# Reading a minibinder interface, mutant by mutant

Our target was the methylated-DNA--protein-cysteine methyltransferase from Microbacteriaceae.

Target sequence: MTTPDSALDPALDSAIDPVALRRLESPIGRIEVVGDGTAIISLAIEHEGALPHDELDERPDEVTSRAVAQLEEYFAGHRHDFDLPVALPGTVFQQAVWEQLVELEWGEVISYGELGHATGRASAGRAVGGAVGANPIPIIVPCHRVLASDGRITGYSAGEGIATKSWLLAHEGVAHKLPRPAA

Starting minibinder: SEELEDKLYELFKKKFGKVVIKILKEENFEDFFFFFLGEIEESEDRRQDFLDIVNDPGDEKNRKKFKRFMSRLLRRFKGYPPSEEELEELLKLL

A model of the two together, with the target as the first chain:
């Protein structure tokens, strides 16, 4: 057992069932929310019909039930921010990036370069992209609000990828550009 | 250094890119590589495991380490585990 391979390690996750687990329907597919009893620790968006813990029954608790309620309000257009305890286990740099993302409000965007500057790594845009893509709690920690400096989507690791990110941005009223097609 | 990172990126892409891009889609590959690199750089244990794997890729224990390692990182990056078939394809490239 090592500290760097903590609670979100996929190999260790298969040996440790979620303490709390809820699912909901949404316009972008089913969503799974996992809690540790005191905080939300992960959110997954259905990819090709699957969620990570589809074989398990739901295990509701107060925190995950609040998360489901707030997500339903968000998708209905009635909620623009989340009031939920989150735990973001990761490297020091990853945590710094995610903490900046938490500060983004509905309708706000940041570029990869701006995010790099805010985390003290102005020249490390590629490392910033890696941290953004590894966000364990998408939507609630709004990694979809990170765009290239010209307003272009460059990728999205959750759900159905770029289509999911574009939907979330459009839902929030944010103008954005899709990746350029191959020439 | 950035020069070293660019070399590692190109080597990683040449060796594993076809299968990793199939799993993640091309648009996510660069972000995954830099996530992978960050995980290696932060942990002495993960760094040593990766060195053991590259220095003796035919060893059965190292092949199991590689499979576990890539499964862990792909799951952390995209939120759900890769299939056993996808992991076996990666293992063949080792």
């Amino acid at each position: 057992m090592t500290t760097p391979d903590s609670a979100l390690d996929p190999a260790l996750d298969s040996a440790i069932d979620p303490v709390a687990l809820r699912r909901l329907e949404s316009p972008i597919g089913r969503i799974e929310v996992v809690g540790d009893g005191t905080a939300i620790i992960s959110l997954a968006i259905e990819h090709e019909g699957a969620l990570p813990h589809d074989e398990l029954d739901e295990r509701p608790d107060e925190v995950t039930s609040r998360a489901v309620a707030q997500l339903e309000e968000y998708f209905a257009g009635h909620r623009h921010d989340f009031d939920l305890p989150v735990a973001l286990p990761g490297t020091v740099f990853q945590q710094a990036v995610w903490e900046q993302l938490v500060e983004l409000e509905w309708g706000e965007v940041i570029s990869y370069g701006e995010l790099g500057h805010a985390t003290g790594r102005a020249s490390a845009g590629r490392a910033v992209g890696g941290a953004v893509g590894a966000n364990p709690i998408p939507i609630i920690v709004p990694c979809h609000r990170v765009l290239a400096s010209d307003g272009r989507i460059t990728g999205y690791s959750a759900g159905e990828g770029i289509a999911t990110k574009s939907w979330l941005l459009a839902h929030e009223g944010v103008a954005h550009k899709l990746p350029r097609p191959a020439a | 250094s950035e020069e070293l990172e660019d070399k590692l990126y190109e080597l990683f892409k040449k060796k594993f890119g076809k299968v990793v891009i199939k799993i993640l889609k091309e648009e996510n590959f660069e972000d995954f590589f830099f996530f992978f690199l960050g995980e290696i750089e932060e942990s002495e244990d993960r760094r040593q495991d990766f060195l053991d794997i590259v220095n003796d890729p035919g060893d059965e224990k190292n092949r199991k380490k590689f499979k576990r390692f890539m499964s862990r990182l792909l799951r952390r990056f995209k939120g759900y585990p890769p299939s056993e078939e996808e992991l076996e394809e990666l293992l063949k490239l080792l």

Every structure and binding effect described here was predicted by computer, and none was measured at the bench.

## 1. Lys78Arg

We began with Lys78Arg, in the binder's fourth helix, and the modelled interface deteriorated sharply. Lysine had only grazed the target's Ser157. Arginine kept the positive charge on a broader tip, yet the mutant could not be placed reliably on the target. So faint an original contact did not explain so large a loss.

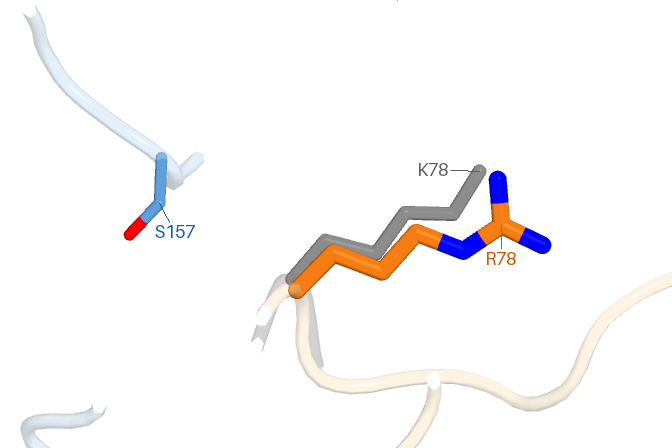
Lys78Arg overlaid on the parent's pose near target Ser157, with the old side chain gray, the new one orange and the target residue blue. In every panel, a dashed line is a polar contact in that particular model; some don't hold up in repeat predictions, and the text doesn't count them.

## 2. Asp31Thr and Glu39Tyr

Asp31Thr and Glu39Tyr, both in helix 2, came out far behind in the prediction. In the parent, Asp31 had rested against target Gly129, and Glu39 had hydrogen-bonded to target Gln94. No dependable pose emerged for the mutant. A branched threonine may have fitted poorly, or a bulky tyrosine may have broken the hydrogen bond, but we could not separate their effects.

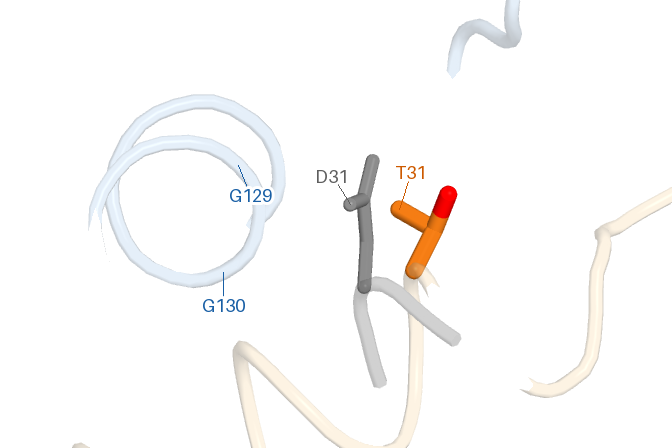
Asp31Thr on the parent's pose, beside target Gly129 and Gly130.

## 3. Ser71Leu and Phe77Tyr

With Ser71Leu and Phe77Tyr in helix 4, the modelled interface deteriorated badly. Ser71 had made no lasting contact. Phe77, however, had nestled against the target's Gly133, Ala134 and Ser157, with its backbone hydrogen-bonded to that serine. The mutant's placement was uncertain. Perhaps this snug patch had no room for tyrosine's hydroxyl, although the leucine could also have contributed.

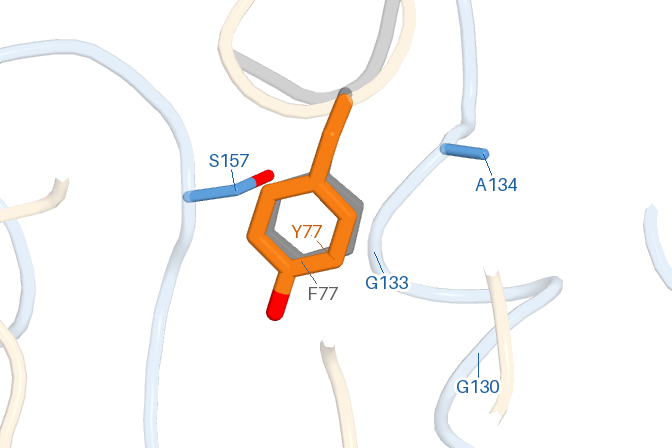
Phe77Tyr on the parent's pose, with target Gly130, Gly133, Ala134 and Ser157.

## 4. Asp6Tyr

Over in helix 1, Asp6Tyr came out behind the parent in the prediction. Asp6 had formed a salt bridge with the target's Arg126, and the mutant had no trustworthy pose. An aromatic ring can stack on arginine, but it offers no negative charge, so the missing charge pair was a reasonable explanation.

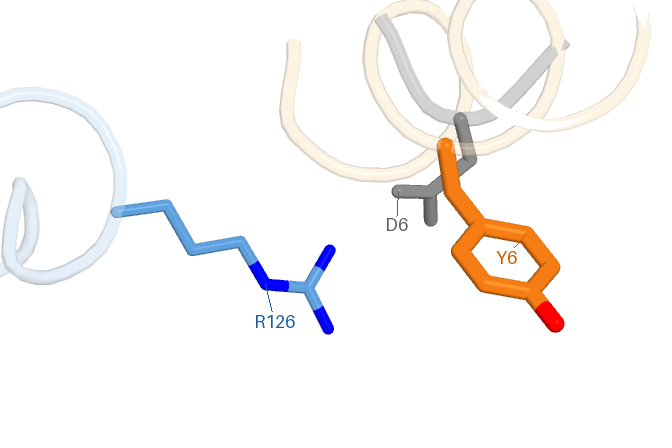
Asp6Tyr beside target Arg126.

## 5. Lys25Met and Phe77Ile

The next mutant combined Lys25Met with Phe77Ile and fell far behind in the prediction. Lys25, in a binder loop, had merely brushed target Glu160, whereas Phe77 had sat against target Gly133, Ala134 and Ser157. The new contacts could not be established. Isoleucine is hydrophobic but branched, so shape may have mattered at position 77, with the caveat that Lys25Met came along too.

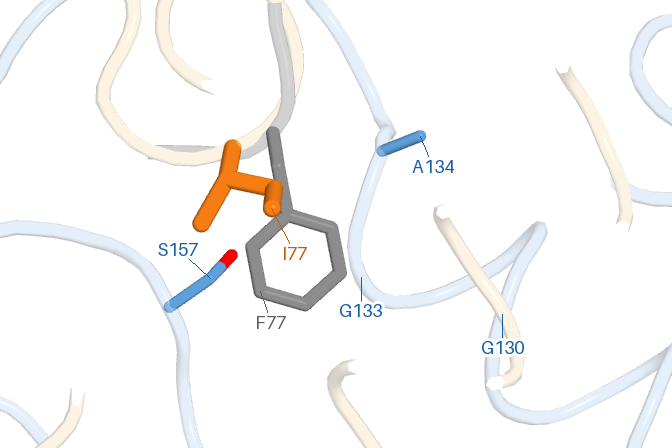
Phe77Ile on the parent's pose, among target Gly130, Gly133, Ala134 and Ser157.

## 6. Glu5Ser

Glu5Ser alone made the modelled interface deteriorate severely. Like its helix 1 neighbour Asp6, Glu5 had made a salt bridge to target Arg126. Serine is short and neutral, and with it the binder found no convincing placement. Apparently neither acid could cover for the other in this parent.

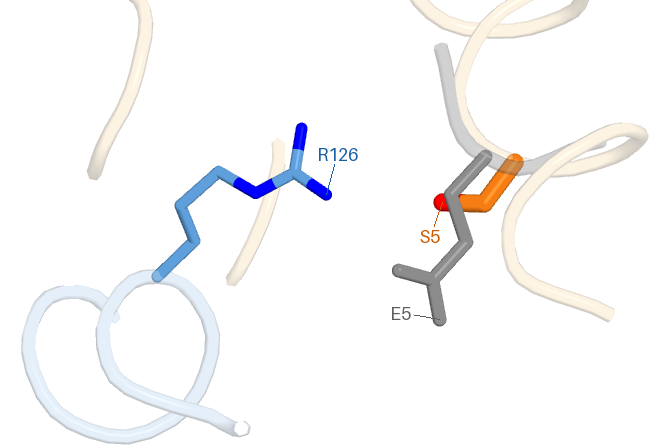
Glu5Ser overlaid on the parent's pose, near target Arg126.

## 7. Glu5Gln and Phe77Gln

Glu5Gln together with Phe77Gln finished far behind in the prediction. Glutamine preserved the length of residue 5 but removed the charge that had paired with target Arg126. At position 77, it put a polar amide where a ring had covered target Gly133 and Ala134. Either could have been costly, and we had no reliable structure to consult.

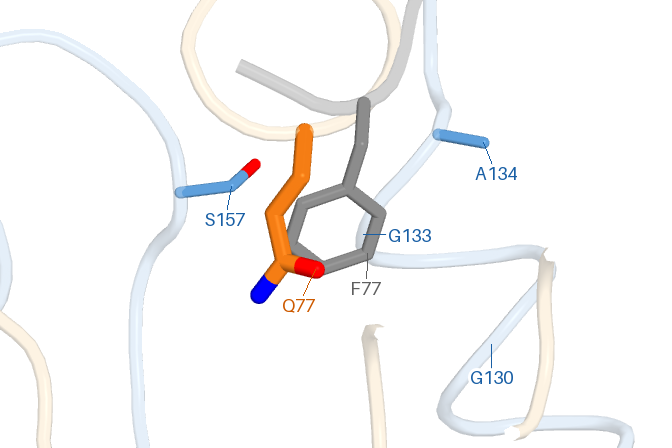
Phe77Gln on the parent's pose, with target Gly130, Gly133, Ala134 and Ser157.

## 8. Ser43Met

With Ser43Met, in the binder loop after helix 2, the modelled interface deteriorated. Serine had no regular partner on the target, and the mutant's pose was unresolved, so contacts offered no explanation. Possibly a small polar residue suited the loop's own shape.

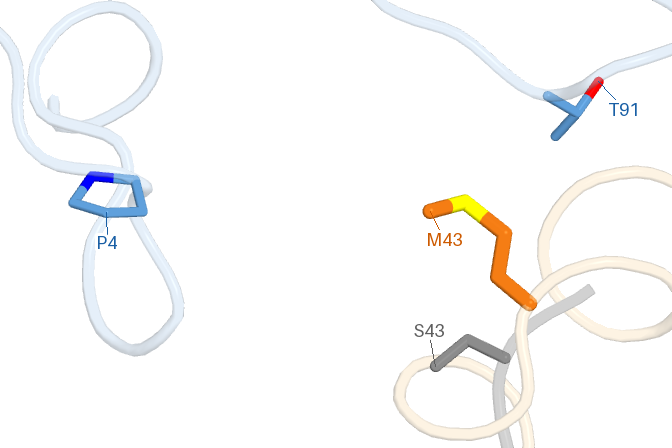
Ser43Met with target Pro4 and Thr91.

## 9. Glu42Asp and Phe77Met

The prediction put the pair Glu42Asp and Phe77Met behind the parent. Aspartate shortened a helix 2 side chain that had leaned on target Thr91, while methionine replaced the ring against target Gly133, Ala134 and Ser157. Again the pose was uncertain. The setback was milder than for the other Phe77 mutants, perhaps because methionine is flexible and hydrophobic, but each had carried a different second mutation. The starting design was still the parent.

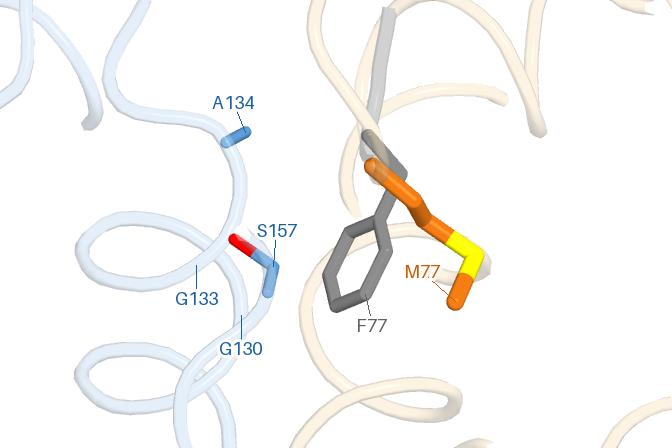
Phe77Met on the parent's pose, beside target Gly130, Gly133, Ala134 and Ser157.

## 10. Arg75Gln

Next came Arg75Gln in helix 4, and the modelled interface improved. Arginine had hydrogen-bonded to target His53. Glutamine instead lay against target Ser14, hydrogen-bonding to that residue and to the backbone at Leu12 and Ser14. An amide can both donate and accept hydrogen bonds, which probably suited this exposed loop.

The binder also shifted: its Arg72 and Leu73 settled against target Leu8, while its Glu30 left target Arg126. The gain may have owed something to that rearrangement. This mutant became the parent.

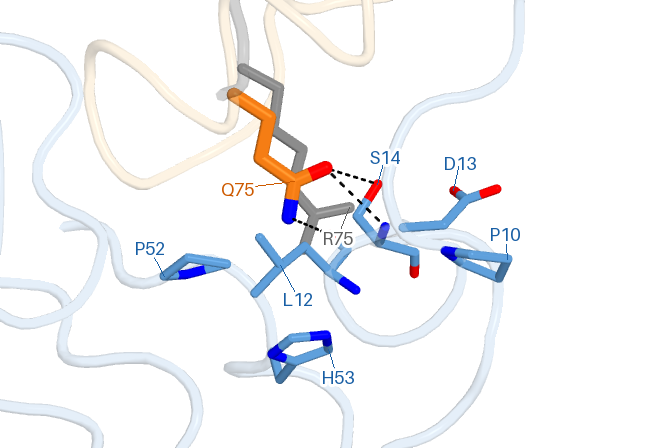
Arg75Gln with target Leu12, Ser14, His53 and their neighbours.

## 11. Asp31Asn and Glu41Met

Asp31Asn and Glu41Met, both in helix 2, came out ahead in the prediction. Asparagine rested on target Gly129 just as aspartate had, and residue 41 made no sustained contact before or after, so the contacts did not account for the gain. Removing negative charge or steadying the helix might have helped, but neither mutation could take the credit alone. Both were carried forward.

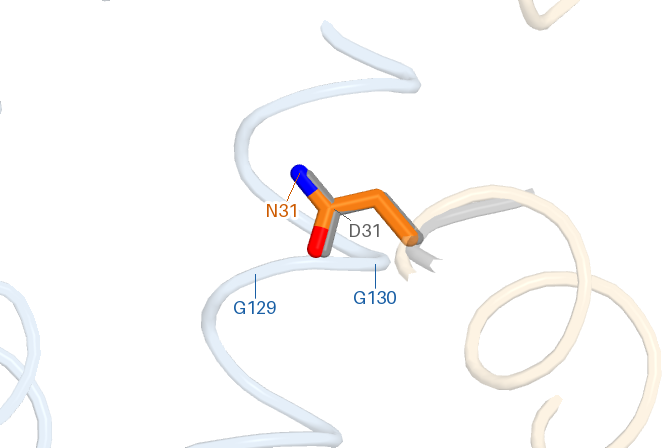
Asp31Asn beside target Gly129 and Gly130.

## 12. Asn31His and Tyr80Phe

Asn31His with Tyr80Phe left the prediction essentially level. Histidine kept the contact with target Gly129 and also reached Tyr112. In the loop after helix 4, phenylalanine lay against target Ala50, Leu51 and Pro52, as the parent's tyrosine had, suggesting that this packing did not need the hydroxyl. Binder Lys78 also came up against target His47. The added contacts brought no net advantage, and the parent stayed.

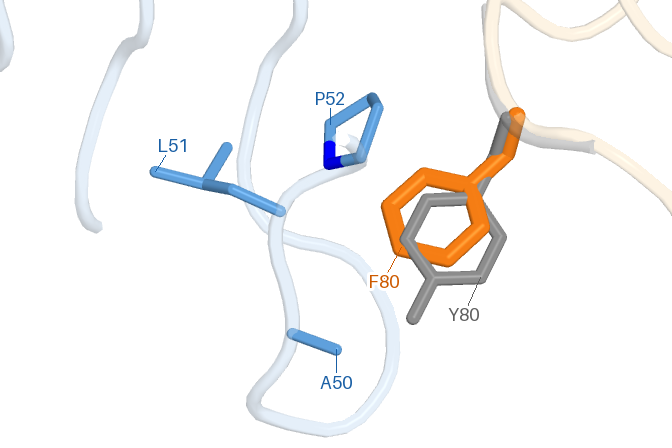
Tyr80Phe with target Ala50, Leu51 and Pro52.

## 13. Asn31Trp and Lys78Thr

Under Asn31Trp and Lys78Thr, the modelled interface deteriorated greatly. Tryptophan spread beyond target Gly129 to Tyr112, Gly133 and Gly155, while threonine gave up lysine's glancing touch on target Ser157. The binder moved, and its Arg76 lost a hydrogen bond to the backbone of target Pro89. The large ring may have pushed the binder out of position, or losing Lys78 may have hurt. Either way, a side chain touching more of the target did not guarantee a better design.

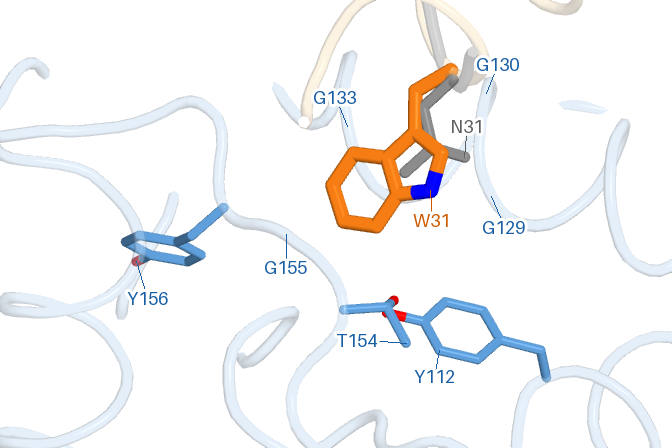
Asn31Trp among target residues including Tyr112, Gly129, Gly133 and Gly155.

## 14. Glu39Met

Glu39Met came out far behind in the prediction. In this parent, the glutamate had hydrogen-bonded to target Ser6 and Gln94. Methionine has similar reach but is a poor hydrogen-bond partner, and the mutant could not be positioned with confidence. Here position 39 had changed alone, which strengthened the case that its polar tip mattered.

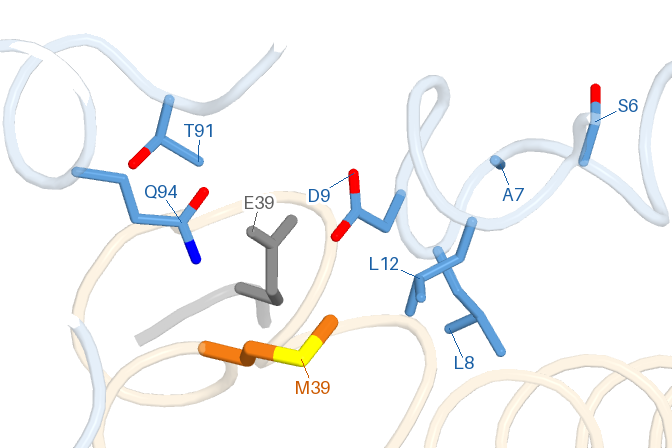
Glu39Met with target Ser6, Ala7, Gln94 and nearby residues.

## 15. Phe35His and Tyr80Ala

Combining Phe35His and Tyr80Ala made the modelled interface deteriorate steeply. Phe35, in helix 2, had covered target Ala7, Gly130 and Ala134, and Tyr80 had lain along target Ala50, Leu51 and Pro52. No credible pose remained. Making one ring more polar and removing the other plausibly cost hydrophobic packing, though we could not divide the blame.

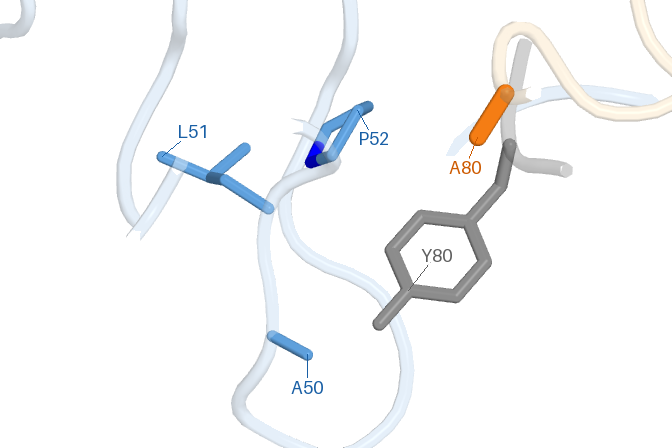
Tyr80Ala on the parent's pose, beside target Ala50, Leu51 and Pro52.

## 16. Asp45Glu and Tyr80His

With Asp45Glu and Tyr80His, the modelled interface improved. Residue 45, in helix 3, had no persistent target contact in either form. His80 kept target Leu51 and Pro52 and traded Ala50 for His47, while binder Lys78 now lay against His47 and hydrogen-bonded to it. The smaller ring may have let this end of the binder fit the target loop more closely, although an indirect effect of Glu45 remained possible. Both mutations joined the parent.

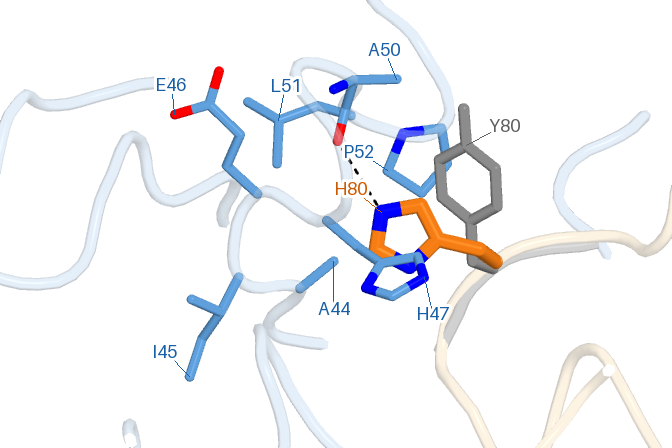
Tyr80His with target residues including His47, Ala50, Leu51 and Pro52.

## 17. Ser43Asp and Arg76Met

Ser43Asp plus Arg76Met landed far behind in the prediction. Ser43 had made no steady contact, but Arg76, in helix 4, had lain against target Ala7 and Leu12 and hydrogen-bonded to the Ala7 backbone. The mutant's pose was undetermined. Methionine's side chain cannot donate that bond, which offered one explanation, but changing Ser43 alone had also hurt earlier.

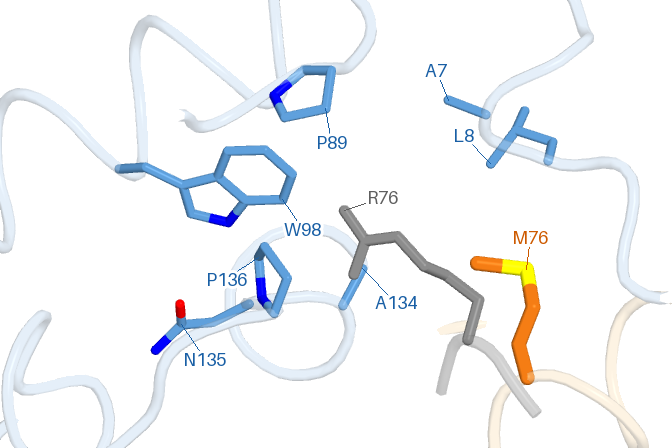
Arg76Met with target Ala7, Leu8, Pro89, Trp98 and surrounding residues.

## 18. Asp6Glu and Gln75Met

Asp6Glu and Gln75Met came out about even with the parent in the prediction. Glu6 preserved the salt bridge to target Arg126, and binder Glu30 gained one as Glu2 and Glu5 lost theirs. Met75 exchanged the hydrogen bonds to target Leu12 and Ser14 for contact with Pro52. Meanwhile, binder Phe34 reached target Ala127, and binder Arg72 swapped its packing against target Leu8 for a salt bridge to Asp13. Gains and losses may have cancelled, and neither mutation was kept.

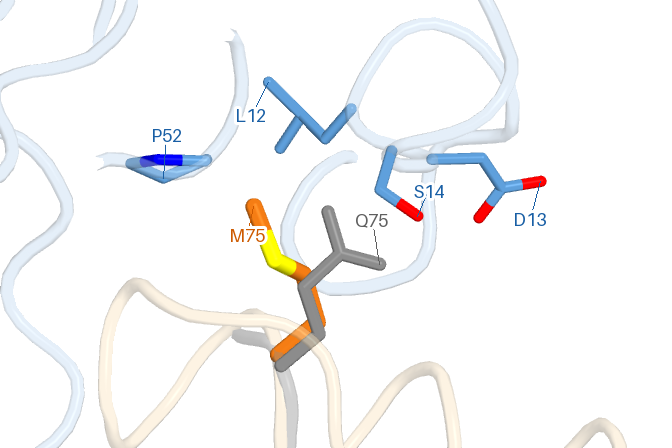
Gln75Met with target Leu12, Asp13, Ser14 and Pro52.

## What this target wanted from a binder

The best design was mutant 16, carrying Asp31Asn, Glu41Met, Asp45Glu, Arg75Gln and Tyr80His. It came out far ahead of the starting design in the prediction, with a confidently modelled interface.

Final sequence: SEELEDKLYELFKKKFGKVVIKILKEENFENFFFFFLGEIMESEERRQDFLDIVNDPGDEKNRKKFKRFMSRLLQRFKGHPPSEEELEELLKLL

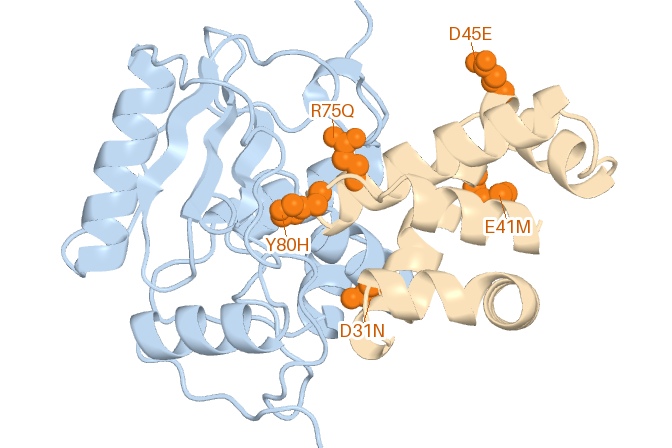
The final complex, with the target pale blue, the binder pale orange and side chains that differ from the start as orange spheres.

So what did the predictions favor? In helix 1, they favored acids facing target Arg126, with Glu2 joining those at positions 5 and 6. In helix 2, they favored a hydrogen-bonding glutamate at 39, toward target Ser6, Ala7 and Gln94, and a modestly sized residue such as asparagine at 31, against target Gly129. Binder Glu27, Asn28 and Phe34 also made contacts but were never varied.

The best design kept the flat, nonpolar rings of Phe35 and Phe77 over the target's small Gly130, Gly133 and Ala134. Every mutant replacing either ring fell behind, though always with a second mutation present.

Along helix 4, the predictions favored glutamine at 75, the only gain traced to a single mutation. With Arg72 and Arg76, it hydrogen-bonded to the backbone of the target's N-terminal segment, while binder Phe69 and Leu73 covered target Leu8. Further along, they favored keeping Lys78 and placing a compact ring such as histidine at 80, against target His47, Leu51 and Pro52.

Finally, the predictions argued against removing the acids at 5, 6 or 39, against arginine at 78 and, less conclusively, against great bulk at 31 or methionine at 76. They also favored leaving Ser43 alone, a reminder that a residue with no steady target contact was not necessarily free to change.